# Redesigning a two-helix minibinder against an Actinomycetes amino acid-binding protein, mutation by mutation

The binder covers a mostly β-strand surface of the target. In its middle lie nonpolar and aromatic residues (Y97, A123, I127, A137, L139), and charged ones sit among and around them: D121, R125, D141, D167 and R171. The target is an amino acid-binding protein from an Actinomycetes bacterium, and the sequence shown may be only one of its domains.

The binder is a 63-residue minibinder that lays two helices on this surface. In the starting design, L7, W10 and I11 of helix 1 covered the nonpolar middle, with E6 paired to R125 and K18 and R22 paired to target aspartates. Helix 2 brought F53, I57 and I61 to the strands around T95, Y97 and T169.

Everything below, structures and outcomes alike, was computed and not measured, so real binding could turn out differently. Each step was compared with the reference, meaning the best design so far.

Target sequence: MTRRFVITAVGDDRPGIVAAFTGALLELEANLEDTAMTLLEGQFAMVLVIAVPMGEVAEVRDALSAVSRSFGLMVDVREPGSAALVPTGRQFSLTVYGADHSGIVHRVAAVLAGLDVNVVDLATRVIGRDNVTPVYAMLLDLCVPDAVGDDALRAALDEVAGELGVDCTLRAIDADIF

Starting binder sequence: DDDGEELFLWIISKGFRKYLRRRGFSERASDDDDDDDELRELLPEFLRENFEFLSEIFKIIFR

Computed backbone of the complex, before any changes:
Amino acid sequence: MTRRFVITAVGDDRPGIVAAFTGALLELEANLEDTAMTLLEGQFAMVLVIAVPMGEVAEVRDALSAVSRSFGLMVDVREPGSAALVPTGRQFSLTVYGADHSGIVHRVAAVLAGLDVNVVDLATRVIGRDNVTPVYAMLLDLCVPDAVGDDALRAALDEVAGELGVDCTLRAIDADIF
Amino acid sequence: DDDGEELFLWIISKGFRKYLRRRGFSERASDDDDDDDELRELLPEFLRENFEFLSEIFKIIFR
Repeated sequence: MTRRFVITAVGDDRPGIVAAFTGALLELEANLEDTAMTLLEGQFAMVLVIAVPMGEVAEVRDALSAVSRSFGLMVDVREPGSAALVPTGRQFSLTVYGADHSGIVHRVAAVLAGLDVNVVDLATRVIGRDNVTPVYAMLLDLCVPDAVGDDALRAALDEVAGELGVDCTLRAIDADIF
Repeated sequence: DDDGEELFLWIISKGFRKYLRRRGFSERASDDDDDDDELRELLPEFLRENFEFLSEIFKIIFR
């Protein structure tokens, strides 16, 4: 009976982490179904979805314990709930740009949360020198429920952008655009 | 202004990485000569297909 597990790994980045993890997964005969990994300020963070034939959570944890110890990583293994996660909604890209100040991410995220819009990906960048107001950009990938119309989404984002003094650009995502 | 240029290039870089990911290219692809040639042709295609969107962002940044 194939069982699915979600693995989270966090810690200081070192060469060979991905190779060691995937090596352990091969020993479990695991199928790697999905991966998201990032490096930020020398910190490694990765989330994996695996499928294991005849797998038990204890066996998965045991197989990964050596990798965890060798690399000094915090590793968590969970079995997802009985209900399968099915992505629903329309995909959008949102760019936010303006003078940097506190609260931009929170205010935009709060508006999106009030509309049940899920943030699937988030990247931010601040650029500036001493004596110059920094500029800020935020890139979001959104999953928008069908109940939320495009006009309502645009209106809410325009309103919060005006309050923040920033510019927003919103565009539907398909395979040929970013 | 140097800060606007750097930020615009960062936006392009992030967008292009997402474009590649949606087409099945790995961010950690090896130095395969066939993959490298294909990647070089994809950047101009990305820029052409996203020209209006990137132009809108450009106008906002450099207004």

## K18F + E27D

Predicted effect of K18F + E27D in the binder: much stronger binding to the target. This variant became the reference.

K18, on helix 1, had formed salt bridges with the target's D121 and D141. F18 gave those up and lay against D121, L122, A123, L139, L140 and D141. In the loop between the helices, E27 had made no steady contact, while D27 touched A36 and its side chain hydrogen-bonded to the backbone of M37. A likely reason is that an aromatic ring suits the nonpolar residues here better than a lysine does, but the two mutations came together and their shares can't be separated.

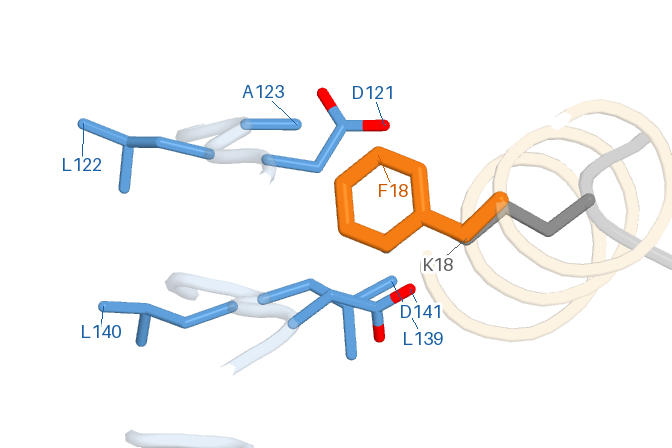
Close-up of K18F, with the old side chain in gray, the new one in orange and target residues D121, L122, A123, L139, L140 and D141 in blue. Dashes in these pictures mark polar contacts in a single prediction; the text counts only contacts that most of the models share.

## W10E + R63M

According to the prediction, the W10E + R63M variant bound the target far worse than the reference, which stayed as it was.

W10, on helix 1, had covered A123, T124, R125 and A137 of the target. R63, at the binder's C-terminal end, had formed a salt bridge with D167. The model could not place the variant reliably, so there are no new contacts to read. Presumably a small, charged glutamate could not replace the broad nonpolar cover of tryptophan, and methionine cannot form a salt bridge. How much each change cost remains unknown.

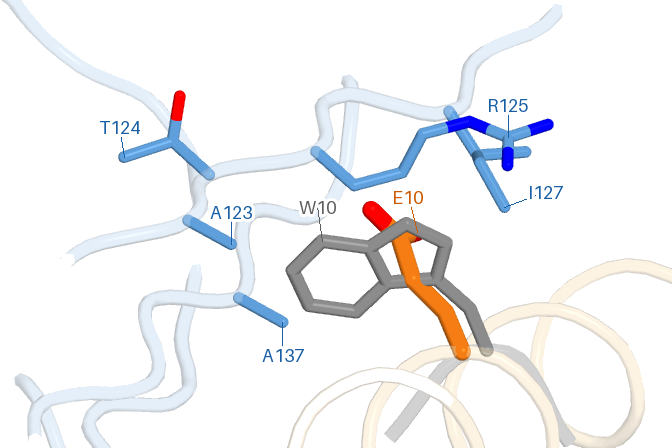
Close-up of W10E, the variant laid onto the earlier design's pose, with target residues A123, T124, R125, I127 and A137.

## E6A + F18Y

Once E6A + F18Y was introduced, the predicted interaction between binder and target weakened greatly. The reference was kept.

E6, near the start of helix 1, had paired with the target's R125 and rested against I127. Alanine has no charge to offer R125. F18 had been lying across the patch from D121 to D141, and tyrosine adds a polar hydroxyl to that same ring. Again the model gave no trustworthy placement. The lost charge pair is a plausible cause, but the hydroxyl may have mattered too, and this step can't tell them apart.

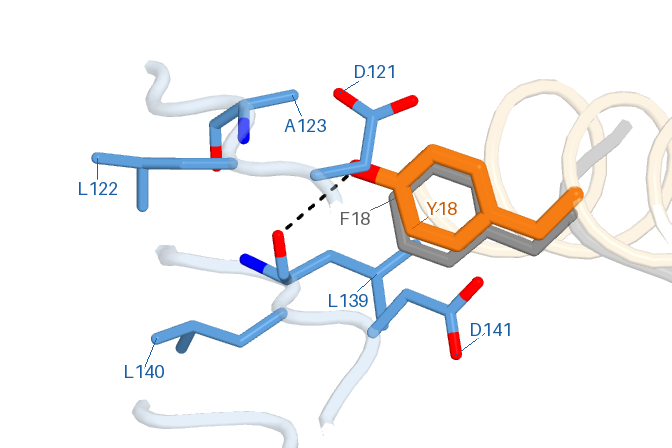
Close-up of F18Y, with target residues D121, L122, A123, L139, L140 and D141.

## R21Y + R22W

The binder bearing R21Y + R22W was predicted to underperform the reference by a wide margin, so it was not carried forward.

These neighbors sit toward the end of helix 1. R21 had a salt bridge with the target's D121, and R22 had one with D141 while also touching I173. Both replacements are aromatic and uncharged, so neither could keep its salt bridge. That probably hurt beside two aspartates, although the lack of a dependable modelled pose leaves the details open, as does the pairing of the mutations.

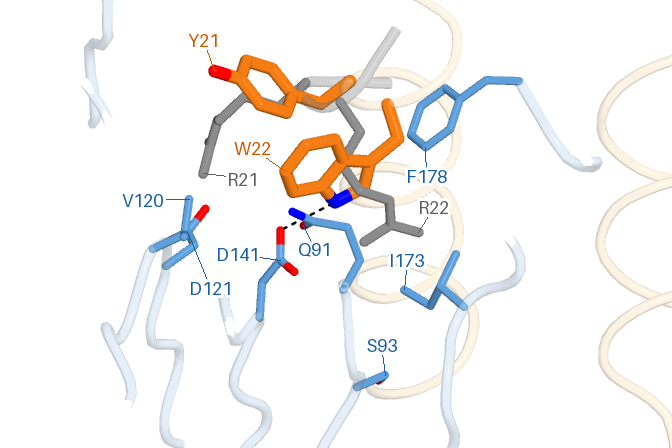
Close-up of R21Y and R22W, with target residues Q91, S93, V120, D121, D141, I173 and F178.

## F53Y

The F53Y form of the binder was predicted to grip the target more tightly, a plain improvement. It became the new reference.

F53, on helix 2, had packed against S93, T169, L170 and R171 of the target. Y53 kept most of that contact, losing only L170, and added hydrogen bonds to T95, to both its side chain and its backbone. This was a single mutation, so the gain belongs to it. The likely reason is that tyrosine keeps the aromatic ring and adds a hydroxyl that can hydrogen-bond where the target has polar groups.

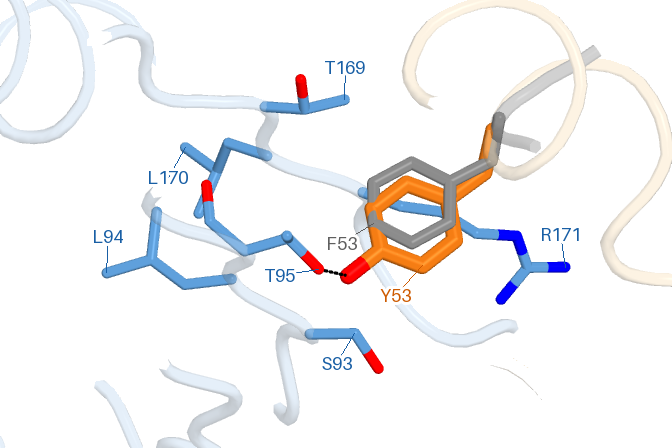
Close-up of F53Y, with target residues S93, L94, T95, T169, L170 and R171.

## K14R + R28M

Predicted effect of K14R + R28M in the binder: binding to the target left about as it was. The reference did not change.

K14, on helix 1, had rested on the target's A123. R14 made only slight contact with A123 and L139. In the loop, R28 had touched nothing steadily, whereas M28 reached V18, T22, L32, T35, M46 and L48. That is a lot of new nonpolar contact for no predicted benefit, and the contacts don't explain why. A gain at one position may have offset a loss at the other, but the pair can't show it.

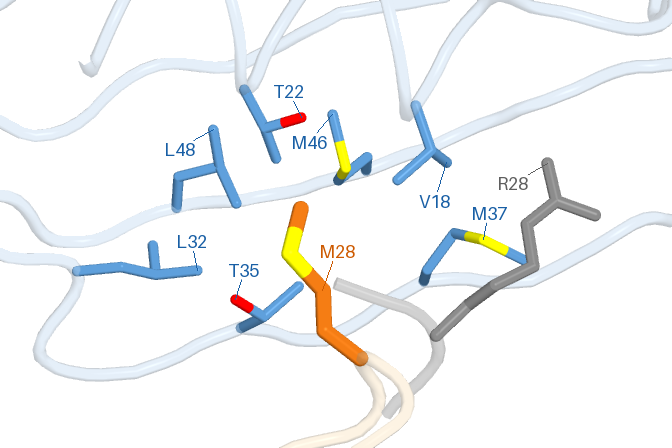
Close-up of R28M, with target residues V18, T22, L32, T35, M37, M46 and L48.

## G15N

According to the prediction, the G15N variant bound the target about as well as the reference, which stayed in place.

G15 sits on helix 1 and had only grazed the target's L139. N15 brushed S93, T95 and L139, again lightly, while W10 lost its contact with A137. With so little contact before or after, a near-neutral result is unsurprising. The position appears to lie at the margin of the interface.

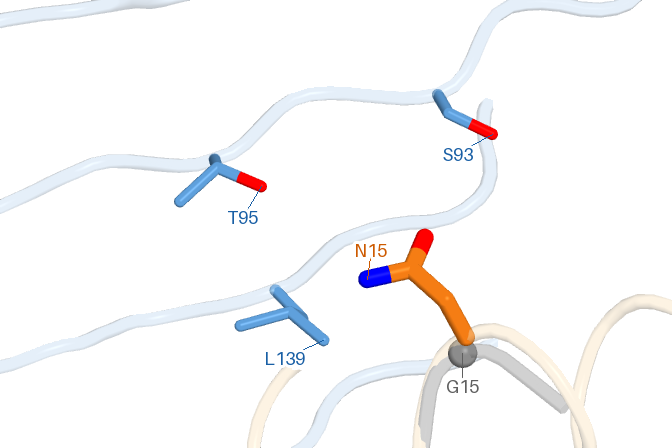
Close-up of G15N, with target residues S93, T95 and L139.

## R21E + I61L

Once R21E + I61L was introduced, the predicted interaction between binder and target weakened greatly, and the reference was retained.

R21 had formed a salt bridge with the target's D121. E21 put a negative charge near that same aspartate, which should repel it. On helix 2, I61 had packed on Y97, and L61 held no steady contact. I57 picked up Y97 while L7 let it go. The charge reversal is the more obvious suspect, but the loss at position 61 came with it.

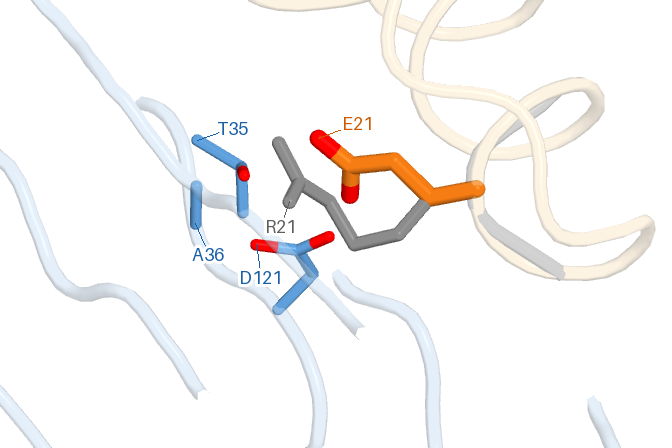
Close-up of R21E, with target residues T35, A36 and D121.

## Y53N

The binder bearing Y53N was predicted to underperform the reference by a wide margin. It was set aside.

Y53 had contacted S93, T169 and R171 of the target and hydrogen-bonded to T95. N53 kept only R171. Contacts made by L7, I11 and N50 also thinned out. Asparagine is polar but small and has no aromatic ring, which probably left this part of the target poorly covered. As a single mutation, the result speaks directly for position 53.

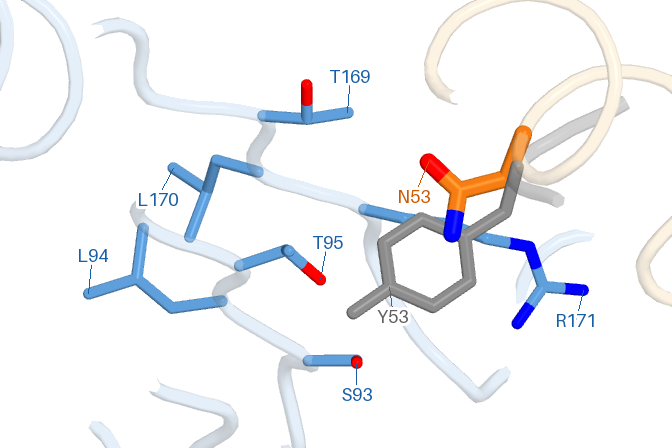
Close-up of Y53N, with target residues S93, L94, T95, T169, L170 and R171.

## D27K + I57M

The D27K + I57M form of the binder was predicted to grip the target far less tightly, and the reference stood.

D27, in the loop, had hydrogen-bonded to the target backbone at T35 and M37. K27 kept no steady contact. On helix 2, I57 had packed on T95 and T169, and M57 touched the same two residues. The contacts therefore point toward the loss at position 27, though a cost from methionine can't be excluded.

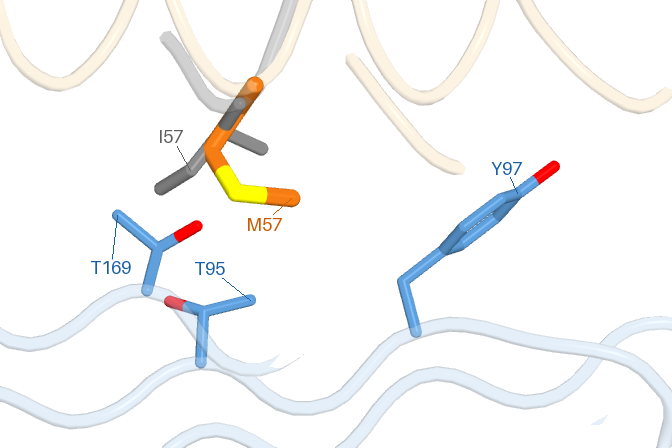
Close-up of I57M, with target residues T95, Y97 and T169.

## F18M + R28Y

Predicted effect of F18M + R28Y in the binder: binding to the target about the same. The reference was not replaced.

M18 kept nearly all of F18's contacts on the target, missing only L140. Y28 touched V18, T35 and M37, where R28 had held nothing steady. Nearby, R21 exchanged its salt bridge with D121 for one with D34. Methionine is also nonpolar and sizeable, which may be why it could stand in for phenylalanine, but a contribution from Y28 could be hiding a small loss.

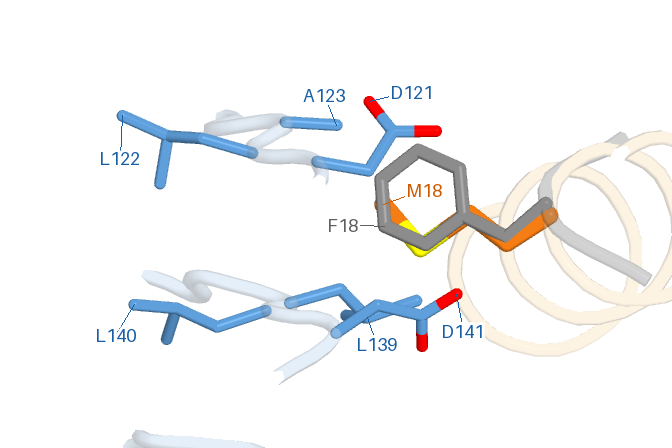
Close-up of F18M, with target residues D121, L122, A123, L139, L140 and D141.

## D3L + I11M

According to the prediction, the D3L + I11M variant bound the target worse than the reference, which was kept.

D3, at the start of helix 1, had packed on the target's I127, and L3 extended that contact to G128 and R129. I11 had packed on A137 and L139, while M11 touched T95 and A137 and lost L139. The contacts gained at the helix start did not bring a better prediction. The lost L139 contact may have contributed, but the evidence doesn't settle which mutation did the harm.

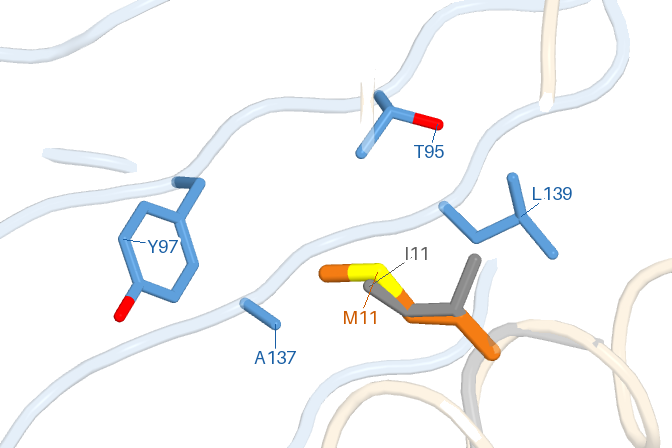
Close-up of I11M, with target residues T95, Y97, A137 and L139.

## L7I + K14E

Once L7I + K14E was introduced, the predicted interaction between binder and target strengthened plainly. This variant became the reference.

L7, on helix 1, had packed on Y97, R125, I127 and A137 of the target. I7 gave up R125 and reached V135 and Y136. K14 and E14 both rested on A123, so the contacts show no advantage from the charge change. Isoleucine's fit among nonpolar neighbors is a reasonable explanation, but the credit can't be assigned to either mutation alone.

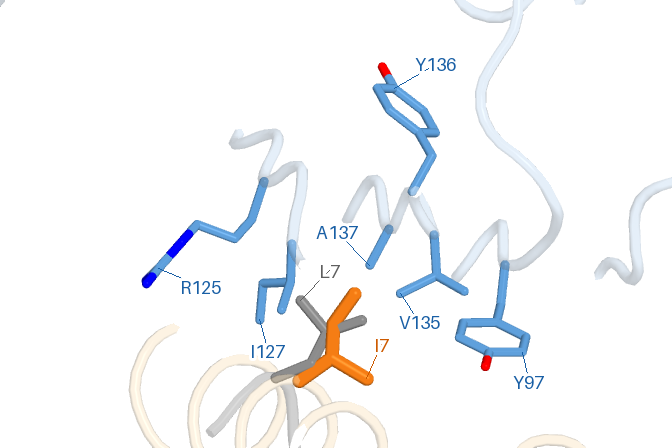
Close-up of L7I, with target residues Y97, R125, I127, V135, Y136 and A137.

## W10Q + R17N

The binder bearing W10Q + R17N was predicted to underperform the reference by a wide margin, and it was dropped.

W10 had covered A123, T124, R125, A137 and L139 of the target, while R17 had barely met A123. The model found no reliable placement for the variant. Glutamine is uncharged, so a negative charge is not needed to explain a poor result at position 10. Losing the large aromatic side chain is the likelier problem, with R17N a less probable contributor given its faint contact.

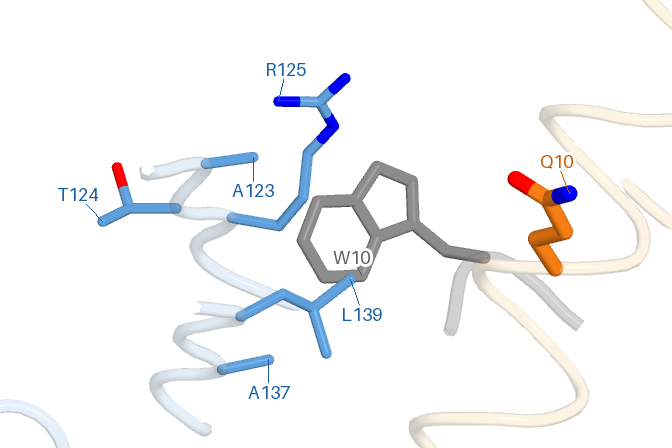
Close-up of W10Q, with target residues A123, T124, R125, A137 and L139.

## F18M

The F18M form of the binder was predicted to grip the target about as tightly as the reference, so nothing changed.

This time the mutation was made alone. M18 kept D121, L122, L139 and D141 of the target and lost A123 and L140. The somewhat smaller contact brought no clear penalty, which suggests that this patch accepts a sizeable nonpolar side chain whether or not it is aromatic.

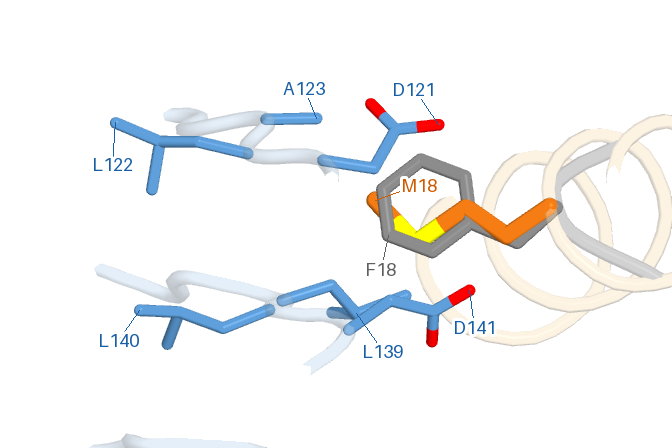
Close-up of F18M, with target residues D121, L122, A123, L139, L140 and D141.

## The best design

The overall best was the L7I + K14E variant, which also carried K18F, E27D and F53Y. It was predicted to bind far better than the starting design, with a confidently modelled interface.

Final binder sequence: DDDGEEIFLWIISEGFRFYLRRRGFSDRASDDDDDDDELRELLPEFLRENFEYLSEIFKIIFR

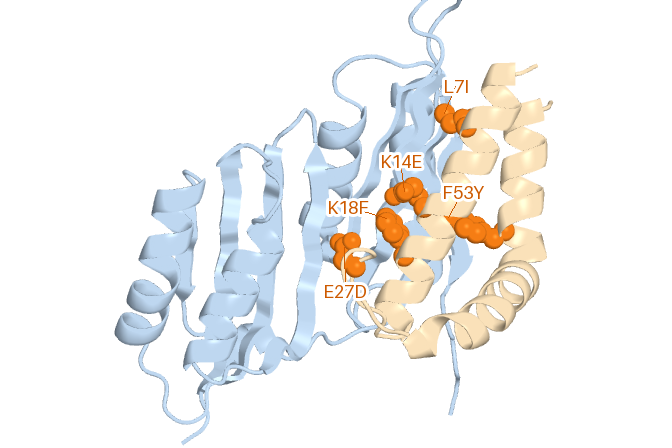
The whole final complex, with the target in pale blue, the binder in pale orange and the side chains that differ from the start as orange spheres.

## What this target wants from a binder

The predictions favor a nonpolar stripe along helix 1, facing the target's A123, I127, A137 and L139. Position 10 should stay tryptophan: both polar replacements fared far worse, though each had a companion mutation. Position 18 favors a large nonpolar side chain, with phenylalanine and methionine about equal. Tyrosine there remains doubtful, since it was tried only alongside the loss of E6. Isoleucine looks good at position 7, with the credit shared with K14E.

Around that stripe, charges should complement the target's. Acidic E6 faces R125, while basic R21 and R22 face D121 and D141. Every variant that removed or reversed one of these charges was predicted to be far worse, always in combination with another change.

On helix 2, position 53 gives the clearest lesson, because both of its mutations were tested alone: tyrosine beat phenylalanine, and asparagine was far worse. An aromatic ring that can also hydrogen-bond near T95 is favored. I57 and I61 are best left alone, though the evidence against changing them is indirect.

In the loop, aspartate at position 27 is a reasonable choice and lysine a risky one, both with shared evidence. Positions 15 and 28 offered little: new contacts there brought no predicted gain. Above all, avoid small polar side chains where the binder needs broad cover, and avoid negative charge beside the target's aspartates.